User: The target is an AprI/Inh family metalloprotease inhibitor from Pseudomonadota.

Target sequence: MASSLVLPSAGSLAGQWVITDKGVSCRVRLETQEMSSANGYALTLLTPCPEQLLPASSVAWRPAPDGIELLAHDGSSTVFFSREGNHYRSDIWNDTGKILKRKAG

Starting binder: SSKIEKEVREFIEEQLEKYPELAKIDMSSPEFRELFRELVRPLKEFAEKNNIPWYLVQKILIRLMRKYFKNNDYELMLEVMNE

In silico complex, binder last:
């Protein structure tokens, strides 16, 4: 038990989130509608997202034990957000990576 | 720390190179589960011999699977890693 990672449910992570990097942001919705080709769930853009913030190929997502994975149609990873308390940070070398947070209110 | 993480990463990458057929097999197949079990076995031994927390090895393996494989099934991988 103590040595095992836990996989959160899609329902627990579903809803509206904001991706932010270097003062630029966009809103997305993590859906619970399945996308079997990606072994994941649908991702919906609620506002335009620049390519540098979110690769245009990002059309799905799945829960991971260590974060939230965004996916291309074929299930390959486009961005991975590692869990950091109440928000998620993209898995890069520095602390200026992309931030994924729940949309408040 | 980062030195230990690098050693773990390099060992896992070495083991992954011994099983190139994993990339050719659908992760949902029984063949994948069996080969993944064969991959995990030396990782458990490595962690025990070097007094490395299994949680750290699991985390790094999952990260590498995301890098090299698509359609990852975390439930399956965790199930095998925790046998």
């Amino acid at each position: 038990m103590a040595s095992s990672l836990v996989l959160p449910s899609a329902g627990s992570l579903a809803g509206q989130w904001v991706i932010t990097d270097k003062g630029v942001s966009c809103r997305v919705r993590l859906e619970t509608q399945e996308m079997s080709s990606a072994n994941g769930y649908a991702l919906t853009l609620l506002t335009p997202c620049p390519e540098q913030l979110l690769p245009a190929s990002s059309v799905a997502w799945r829960p991971a034990p260590d974060g939230i994975e965004l996916l291309a149609h074929d299930g390959s990873s486009t961005v991975f957000f590692s869990r950091e308390g109440n928000h998620y940070r993209s898995d890069i070398w520095n602390d200026t990576g992309k931030i994924l947070k729940r949309k408040a209110g | 720390s980062s030195k230990i993480e690098k050693e773990v990463r390099e060992f896992i990458e070495e083991q992954l190179e011994k099983y190139p057929e994993l990339a050719k097999i659908d992760m949902s197949s029984p063949e994948f589960r069996e080969l993944f079990r064969e991959l995990v076995r030396p990782l458990k031994e490595f962690a025990e011999k070097n007094n490395i927390p299994w949680y750290l090895v699991q985390k790094i393996l999952i990260r590498l699977m995301r890098k090299y494989f698509k359609n990852n099934d975390y439930e399956l991988m965790l199930e095998v890693m925790n046998e």

All structures and binding outcomes here are computed predictions, with no experiment behind them.

Tell me what Gln58Thr+Lys70Leu+Tyr74Arg+Leu78Val does to affinity for the target.

Reply: It lowers predicted affinity sharply, leaving no reliable binding pose. In the starting binder, Tyr74 lies against target Leu7 and Arg62 through Pro65 and hydrogen-bonds to Glu69. Binder Gln58 and Leu78 touch target Leu5, and Lys70 pairs with target Asp74. Arginine may suit the tyrosine's site poorly, but four mutations share the blame. The starting binder remains the parent sequence.

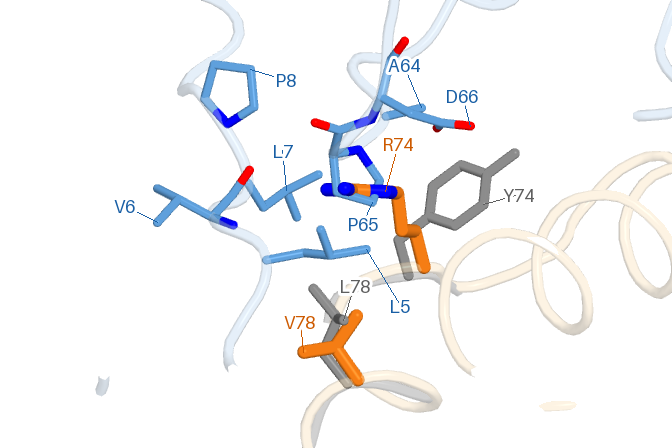
Tyr74Arg and Leu78Val laid onto the earlier pose, with old side chains gray, new ones orange, and target residues including Leu5, Leu7 and Pro65 blue. Each close-up shows one of several predicted models, with close polar atoms joined by dashes; the text counts only contacts that most of the models share.

User: Might the Ser2Arg+Arg9Lys+Ile62Leu+Asn72Leu variant be expected to bind the target more poorly?

Reply: No; it is predicted to bind better, and becomes the parent sequence. The binder's first helix gains two contacts: Arg2 forms a salt bridge with target Asp95, despite the nearby positive Arg89, and Lys9 rests on target Trp93. Binder Leu62 reaches target Asp66 as well as Pro65, while Leu72 keeps a backbone hydrogen bond to target Arg62 but loses one to Asn39. No single mutation can take the credit.

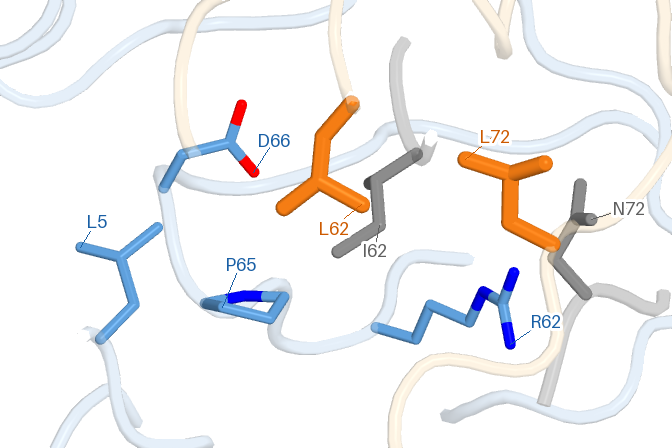
Ile62Leu and Asn72Leu with target Leu5, Arg62, Pro65 and Asp66.

User: State whether Arg2Ser+Lys6Ser is favourable or unfavourable for binding.

Reply: Neither; it looks neutral in the prediction, so the parent sequence stays. The serines give up the salt bridge to target Asp95 and a glancing contact with Trp93, suggesting that neither is essential here.

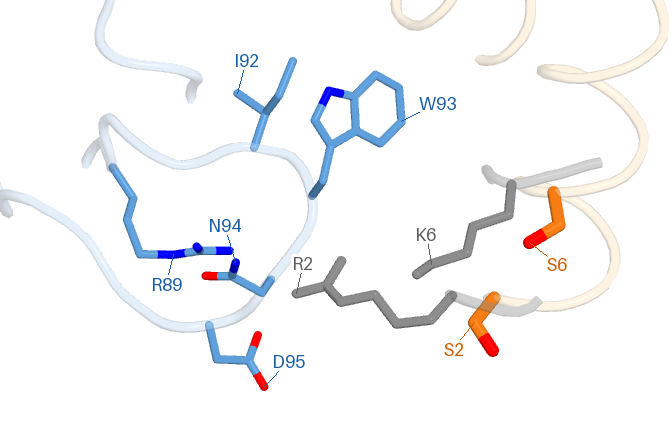
Arg2Ser and Lys6Ser with target Arg89, Trp93 and Asp95.

User: Would Arg2Asn+Trp54Asn+Asn71His+Tyr74Val make the binder better?

Reply: Probably not; it is predicted to be far worse, with no dependable pose, and is dropped. Valine cannot reproduce binder Tyr74's broad ring contacts or its hydrogen bond to target Glu69. That is a plausible cause, though the variant also replaces binder Asn71, which hydrogen-bonds to target Arg62 and Gly75.

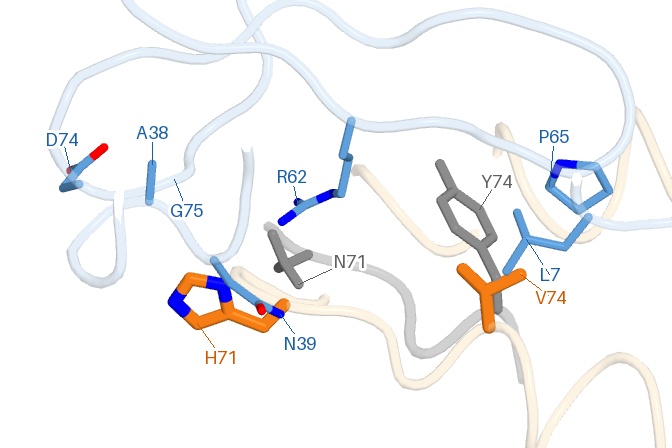
Tyr74Val and Asn71His with target Leu7, Arg62, Pro65 and Gly75.

User: Tell me what Gln58Met+Arg63His does to affinity.

Reply: It leaves predicted affinity about unchanged, and the parent sequence stands. In the binder's fourth helix, Met58 still touches target Leu5 but lacks glutamine's hydrogen bond to its backbone. His63 stays on target Ile92 and Trp93 while losing Phe80 and Ser90. The retained packing may be enough, even though binder Arg66 loses its salt bridge to target Asp66.

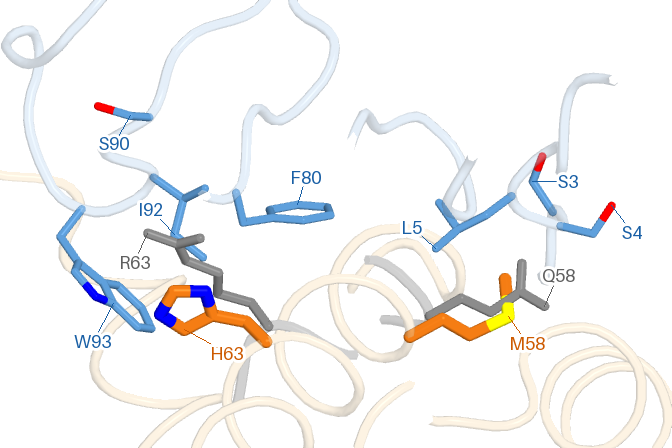
Arg63His and Gln58Met with target Leu5, Phe80, Ile92 and Trp93.

User: Might Arg2Leu+Asn71Tyr be expected to bind more poorly?

Reply: Yes, poorer binding is expected, so it is set aside. In the binder's loop, Tyr71 leans on target Arg62 without asparagine's two hydrogen bonds, and binder Leu72 and Tyr74 lose their contacts with that arginine. The ring may be too bulky there. Binder Leu2 also forfeits the salt bridge to target Asp95.

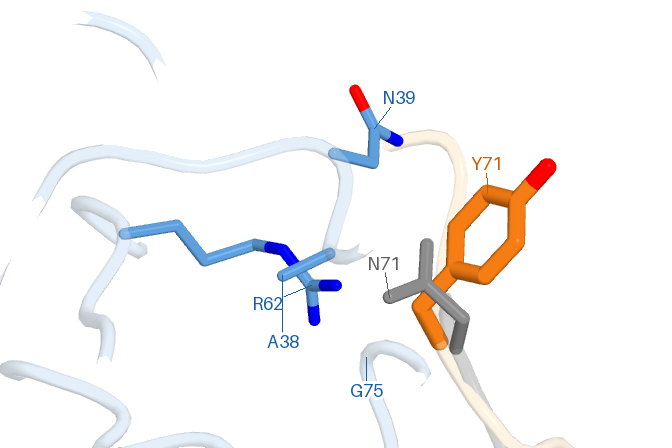
Asn71Tyr with target Asn39, Arg62 and Gly75.

User: State whether Trp54Arg+Lys70Arg is favourable or unfavourable.

Reply: Strongly unfavourable in the prediction, and it is not kept. Binder Trp54 only grazes target Ser3 and Ser4, and arginine there finds no lasting contact. Arg70 keeps target Ser76 but loses Asp74. These small changes hardly explain the drop, though the binder's Tyr55 and Gln58 also loosen from the target's N-terminal segment, perhaps because their helix shifts.

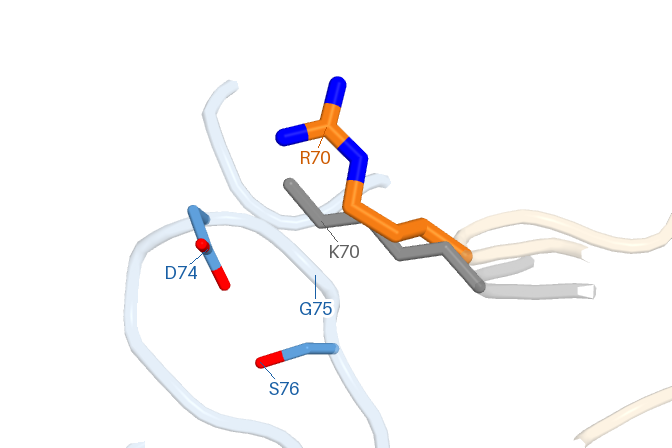
Lys70Arg with target Asp74, Gly75 and Ser76.

User: Would Ile60Val+Lys67Glu make the binder better?

Reply: Probably, yes; modelled binding improves, and this becomes the parent sequence. Val60 touches target Trp93 as isoleucine does, and Glu67 brushes that ring, where lysine has no lasting contact. Binder Leu64 now meets it too, while Arg63 trades a hydrogen bond to target Ser90 for bonds to Ser82 and the Ile92 backbone. Together, the mutations may seat this target loop more snugly.

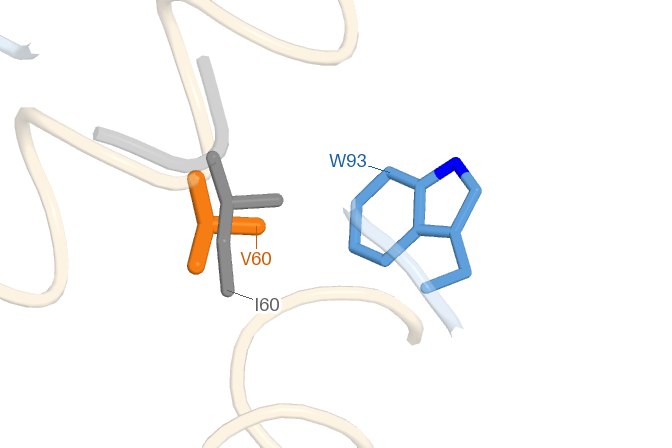
Ile60Val with target Trp93.

User: Tell me what Arg66His+Leu78Ile does to affinity.

Reply: It lowers predicted affinity, so the parent sequence stays. His66 exchanges the salt bridge with target Asp66 for hydrogen bonds to Glu69 and Ser77. In the binder's fifth helix, Ile78 keeps target Leu5 and Pro65 but misses Val6 and Leu7, possibly because it branches closer to the backbone than leucine. Either loss could matter.

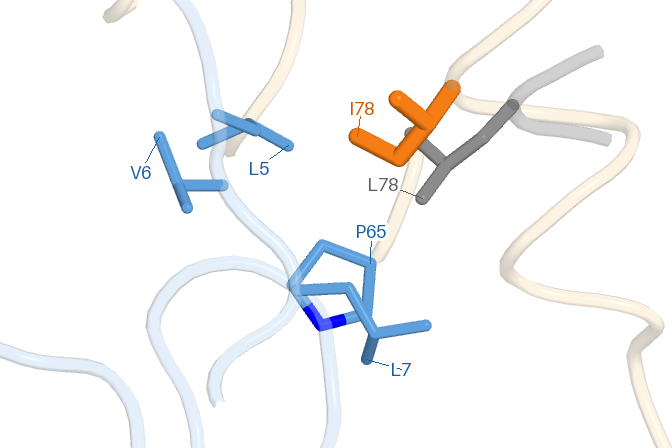
Leu78Ile with target Leu5, Val6, Leu7 and Pro65.

User: Might Tyr55Gln+Leu62Trp be expected to bind more poorly?

Reply: Yes, much poorer binding is expected, and it is dropped. Gln55 retains target Leu5 and adds hydrogen bonds to Ser3 and Ser4, while Trp62 keeps leucine's partners, target Pro65 and Asp66, so the direct contacts do not explain the result. Binder Asn71 loses both hydrogen bonds, hinting that the bulky tryptophan may displace the binder.

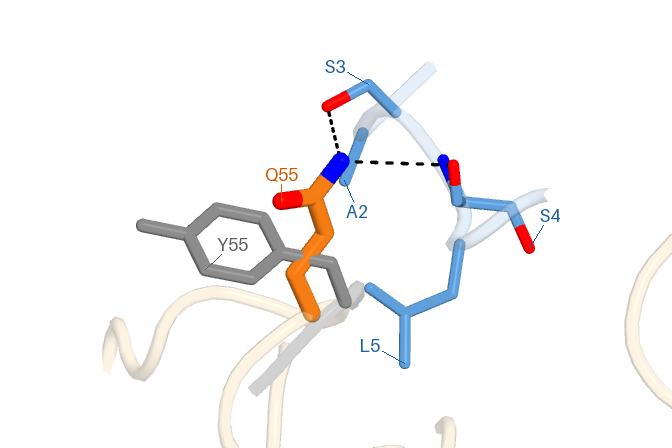
Tyr55Gln with target Ser3, Ser4 and Leu5.

User: State whether Arg2Lys+Tyr55Arg+Lys59Ile+Arg63Asn is favourable or unfavourable.

Reply: It is predicted to be very unfavourable, so the parent sequence holds. Lys2 preserves the salt bridge to target Asp95. Arg55 gains one to target Asp66 but sits near the like-charged Arg83, and Ile59 moves from target Asp66 to Leu5. Asn63 loses arginine's hydrogen bonds and its contact with target Trp93. Both repulsion and shorter reach may contribute.

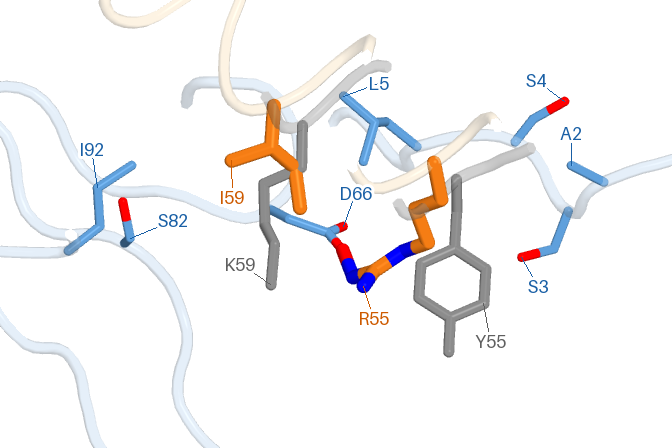
Tyr55Arg and Lys59Ile with target Leu5, Asp66, Ser82 and Ile92.

User: Would Asn71Trp+Tyr74Lys make the binder better?

Reply: Probably not; predicted binding is far worse, no convincing pose emerges, and it is discarded. Lysine puts a flexible, charged chain where tyrosine's ring covers target Leu7, Arg62, Ala64 and Pro65. Tryptophan may also crowd the binder's loop, and the two effects cannot be separated.

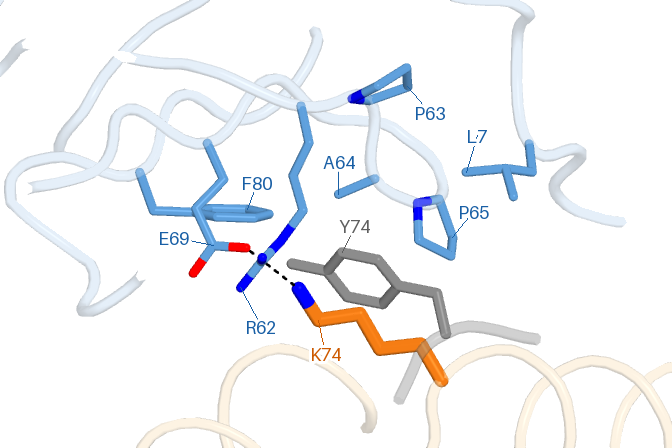
Tyr74Lys with target Leu7, Arg62, Pro65 and Glu69.

User: Tell me what Lys9Ile+Arg66Gln does to affinity.

Reply: It lowers computed affinity greatly and is not carried forward. Ile9 still meets target Trp93, and Gln66 still meets target Phe80, but neutral glutamine cannot form the salt bridge with target Asp66. Binder Arg2 also parts from target Asp95. Lost charge pairing may contribute, although each bridge disappears separately in an earlier neutral variant.

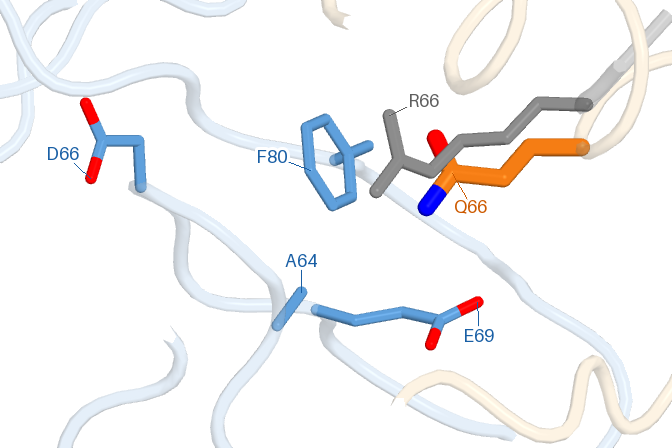
Arg66Gln with target Asp66, Glu69 and Phe80.

User: Might Arg2His+Gln58Tyr+Arg66Met+Lys70Gln be expected to bind more poorly?

Reply: Yes, far poorer binding is expected, with no trustworthy pose, so the parent sequence stays. The mutations remove the arginines that pair with target Asp95 and Asp66, along with the glutamine that hydrogen-bonds to the target's Leu5 backbone. Shedding three positive charges plausibly suits this site's aspartates badly.

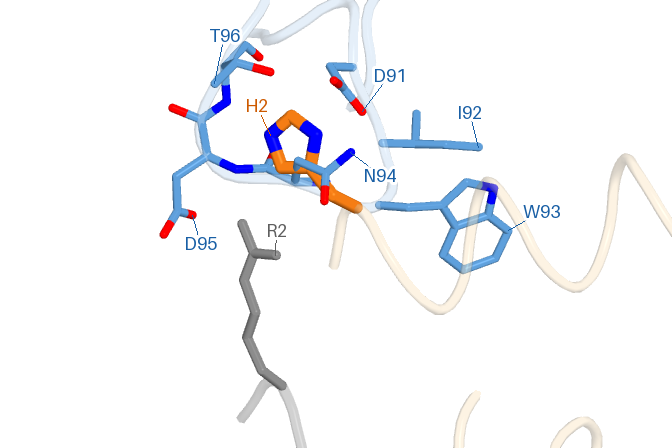
Arg2His laid onto the earlier pose, with target Asp91, Trp93 and Asp95.

User: State whether Gln58Ala+Lys59Ile+Arg63Ser+Glu67Lys is favourable or unfavourable.

Reply: Unfavourable, as modelled, and it is set aside. Ala58 and Ile59 only skim target Leu5 and Asp66, respectively. Ser63 gives up target Ser82, Ile92 and Trp93, and Lys67 finds no lasting partner. The shorter side chains probably leave the fourth helix with too little reach.

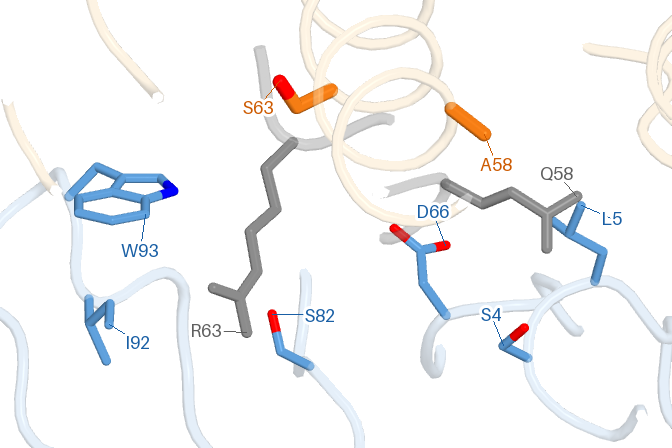
Arg63Ser and Gln58Ala with target Leu5, Ser82, Ile92 and Trp93.

User: Would Glu5Met+Asn71Ser make the binder better?

Reply: Probably, yes; predicted binding improves, making this the parent sequence. Met5 settles against target Ile92, a nonpolar contact that glutamate does not make. Nearby, binder Arg2 gains a hydrogen bond to that residue's backbone and Lys6 engages target Trp93 and Asn94, though binder Arg63 loses its hydrogen bonds. Ser71 keeps the bond to target Arg62 but not to Gly75. The gains cluster in the first helix, but neither mutation is tested alone.

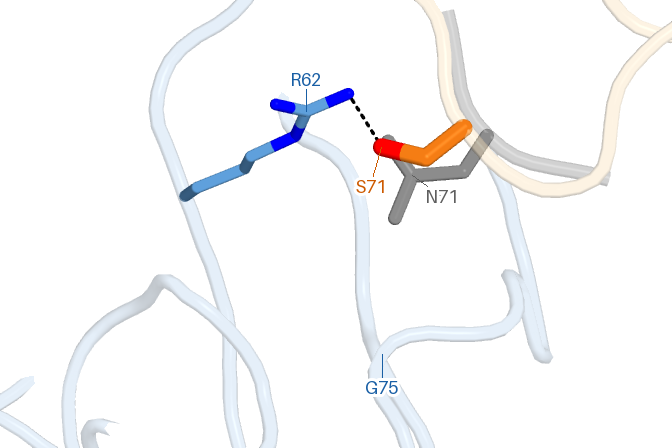
Asn71Ser with target Arg62 and Gly75.

User: Tell me what Lys9Phe+Asn82His does to affinity.

Reply: It lowers predicted affinity steeply and is dropped. Phe9 lies on target Trp93 as lysine does. His82 keeps the hydrogen bond to the target's Leu5 backbone but loses the one to Ser4. Binder Lys6 also loses its bond to target Asn94, and Lys70 its packing against target Asp74. These modest changes only partly explain so large a drop.

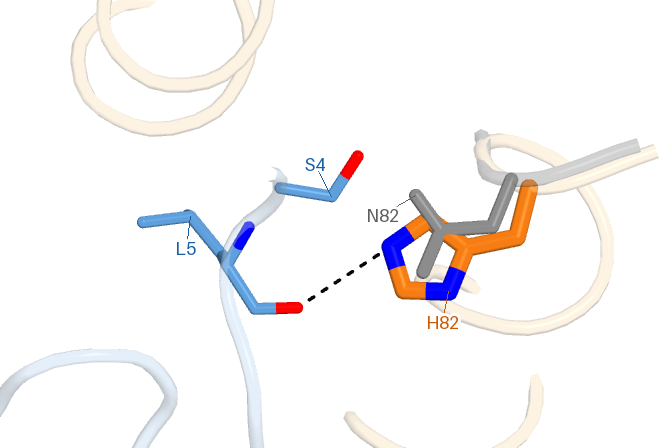
Asn82His with target Ser4 and Leu5.

User: Which design is best overall?

Reply: The one carrying Ser2Arg+Glu5Met+Arg9Lys+Ile60Val+Ile62Leu+Lys67Glu+Asn71Ser+Asn72Leu. It is predicted to bind far better than the starting binder, with a confidently modelled interface.

Final sequence: SRKIMKEVKEFIEEQLEKYPELAKIDMSSPEFRELFRELVRPLKEFAEKNNIPWYLVQKVLLRLMREYFKSLDYELMLEVMNE

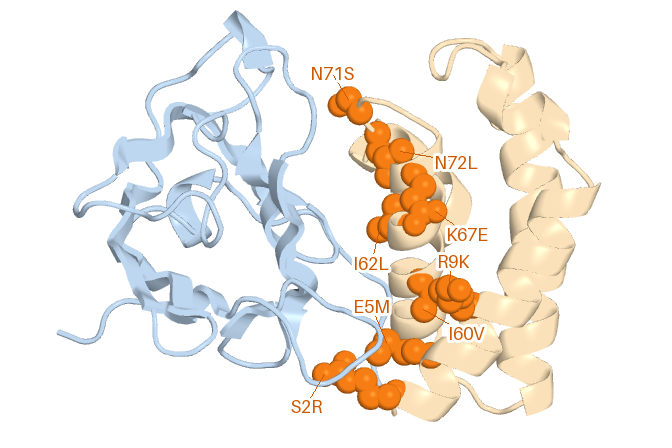
The whole final complex, with the target pale blue, the binder pale orange and side chains that differ from the start as orange spheres.

User: What does this target want from a binder?

Reply: Every variant combines mutations, so the preferences are inferences. The predictions favour binder Tyr74 and Leu78 over the nonpolar patch around target Leu5, Leu7 and Pro65, with the tyrosine also bonding to Glu69. Every variant replacing that tyrosine loses its pose. Alongside, they favour binder Trp54, Tyr55 and Leu62 for packing, and Gln58 and Asn82 for hydrogen bonds to the target's N-terminal segment, though Met58 is tolerated.

Around target Ile92 and Trp93, they favour the binder's nonpolar Met5 and Val60 and its long Lys9 and Arg63, with His63 acceptable. They also favour positive Arg66 and Lys70 on the binder, facing target Asp66 and Asp74, and a small polar serine or asparagine at binder position 71 to meet target Arg62.

On the binder, the predictions argue against bulky rings at 62 or 71, hydrophobic replacements for Lys9, short side chains at 63, and giving up Arg66 or Tyr74.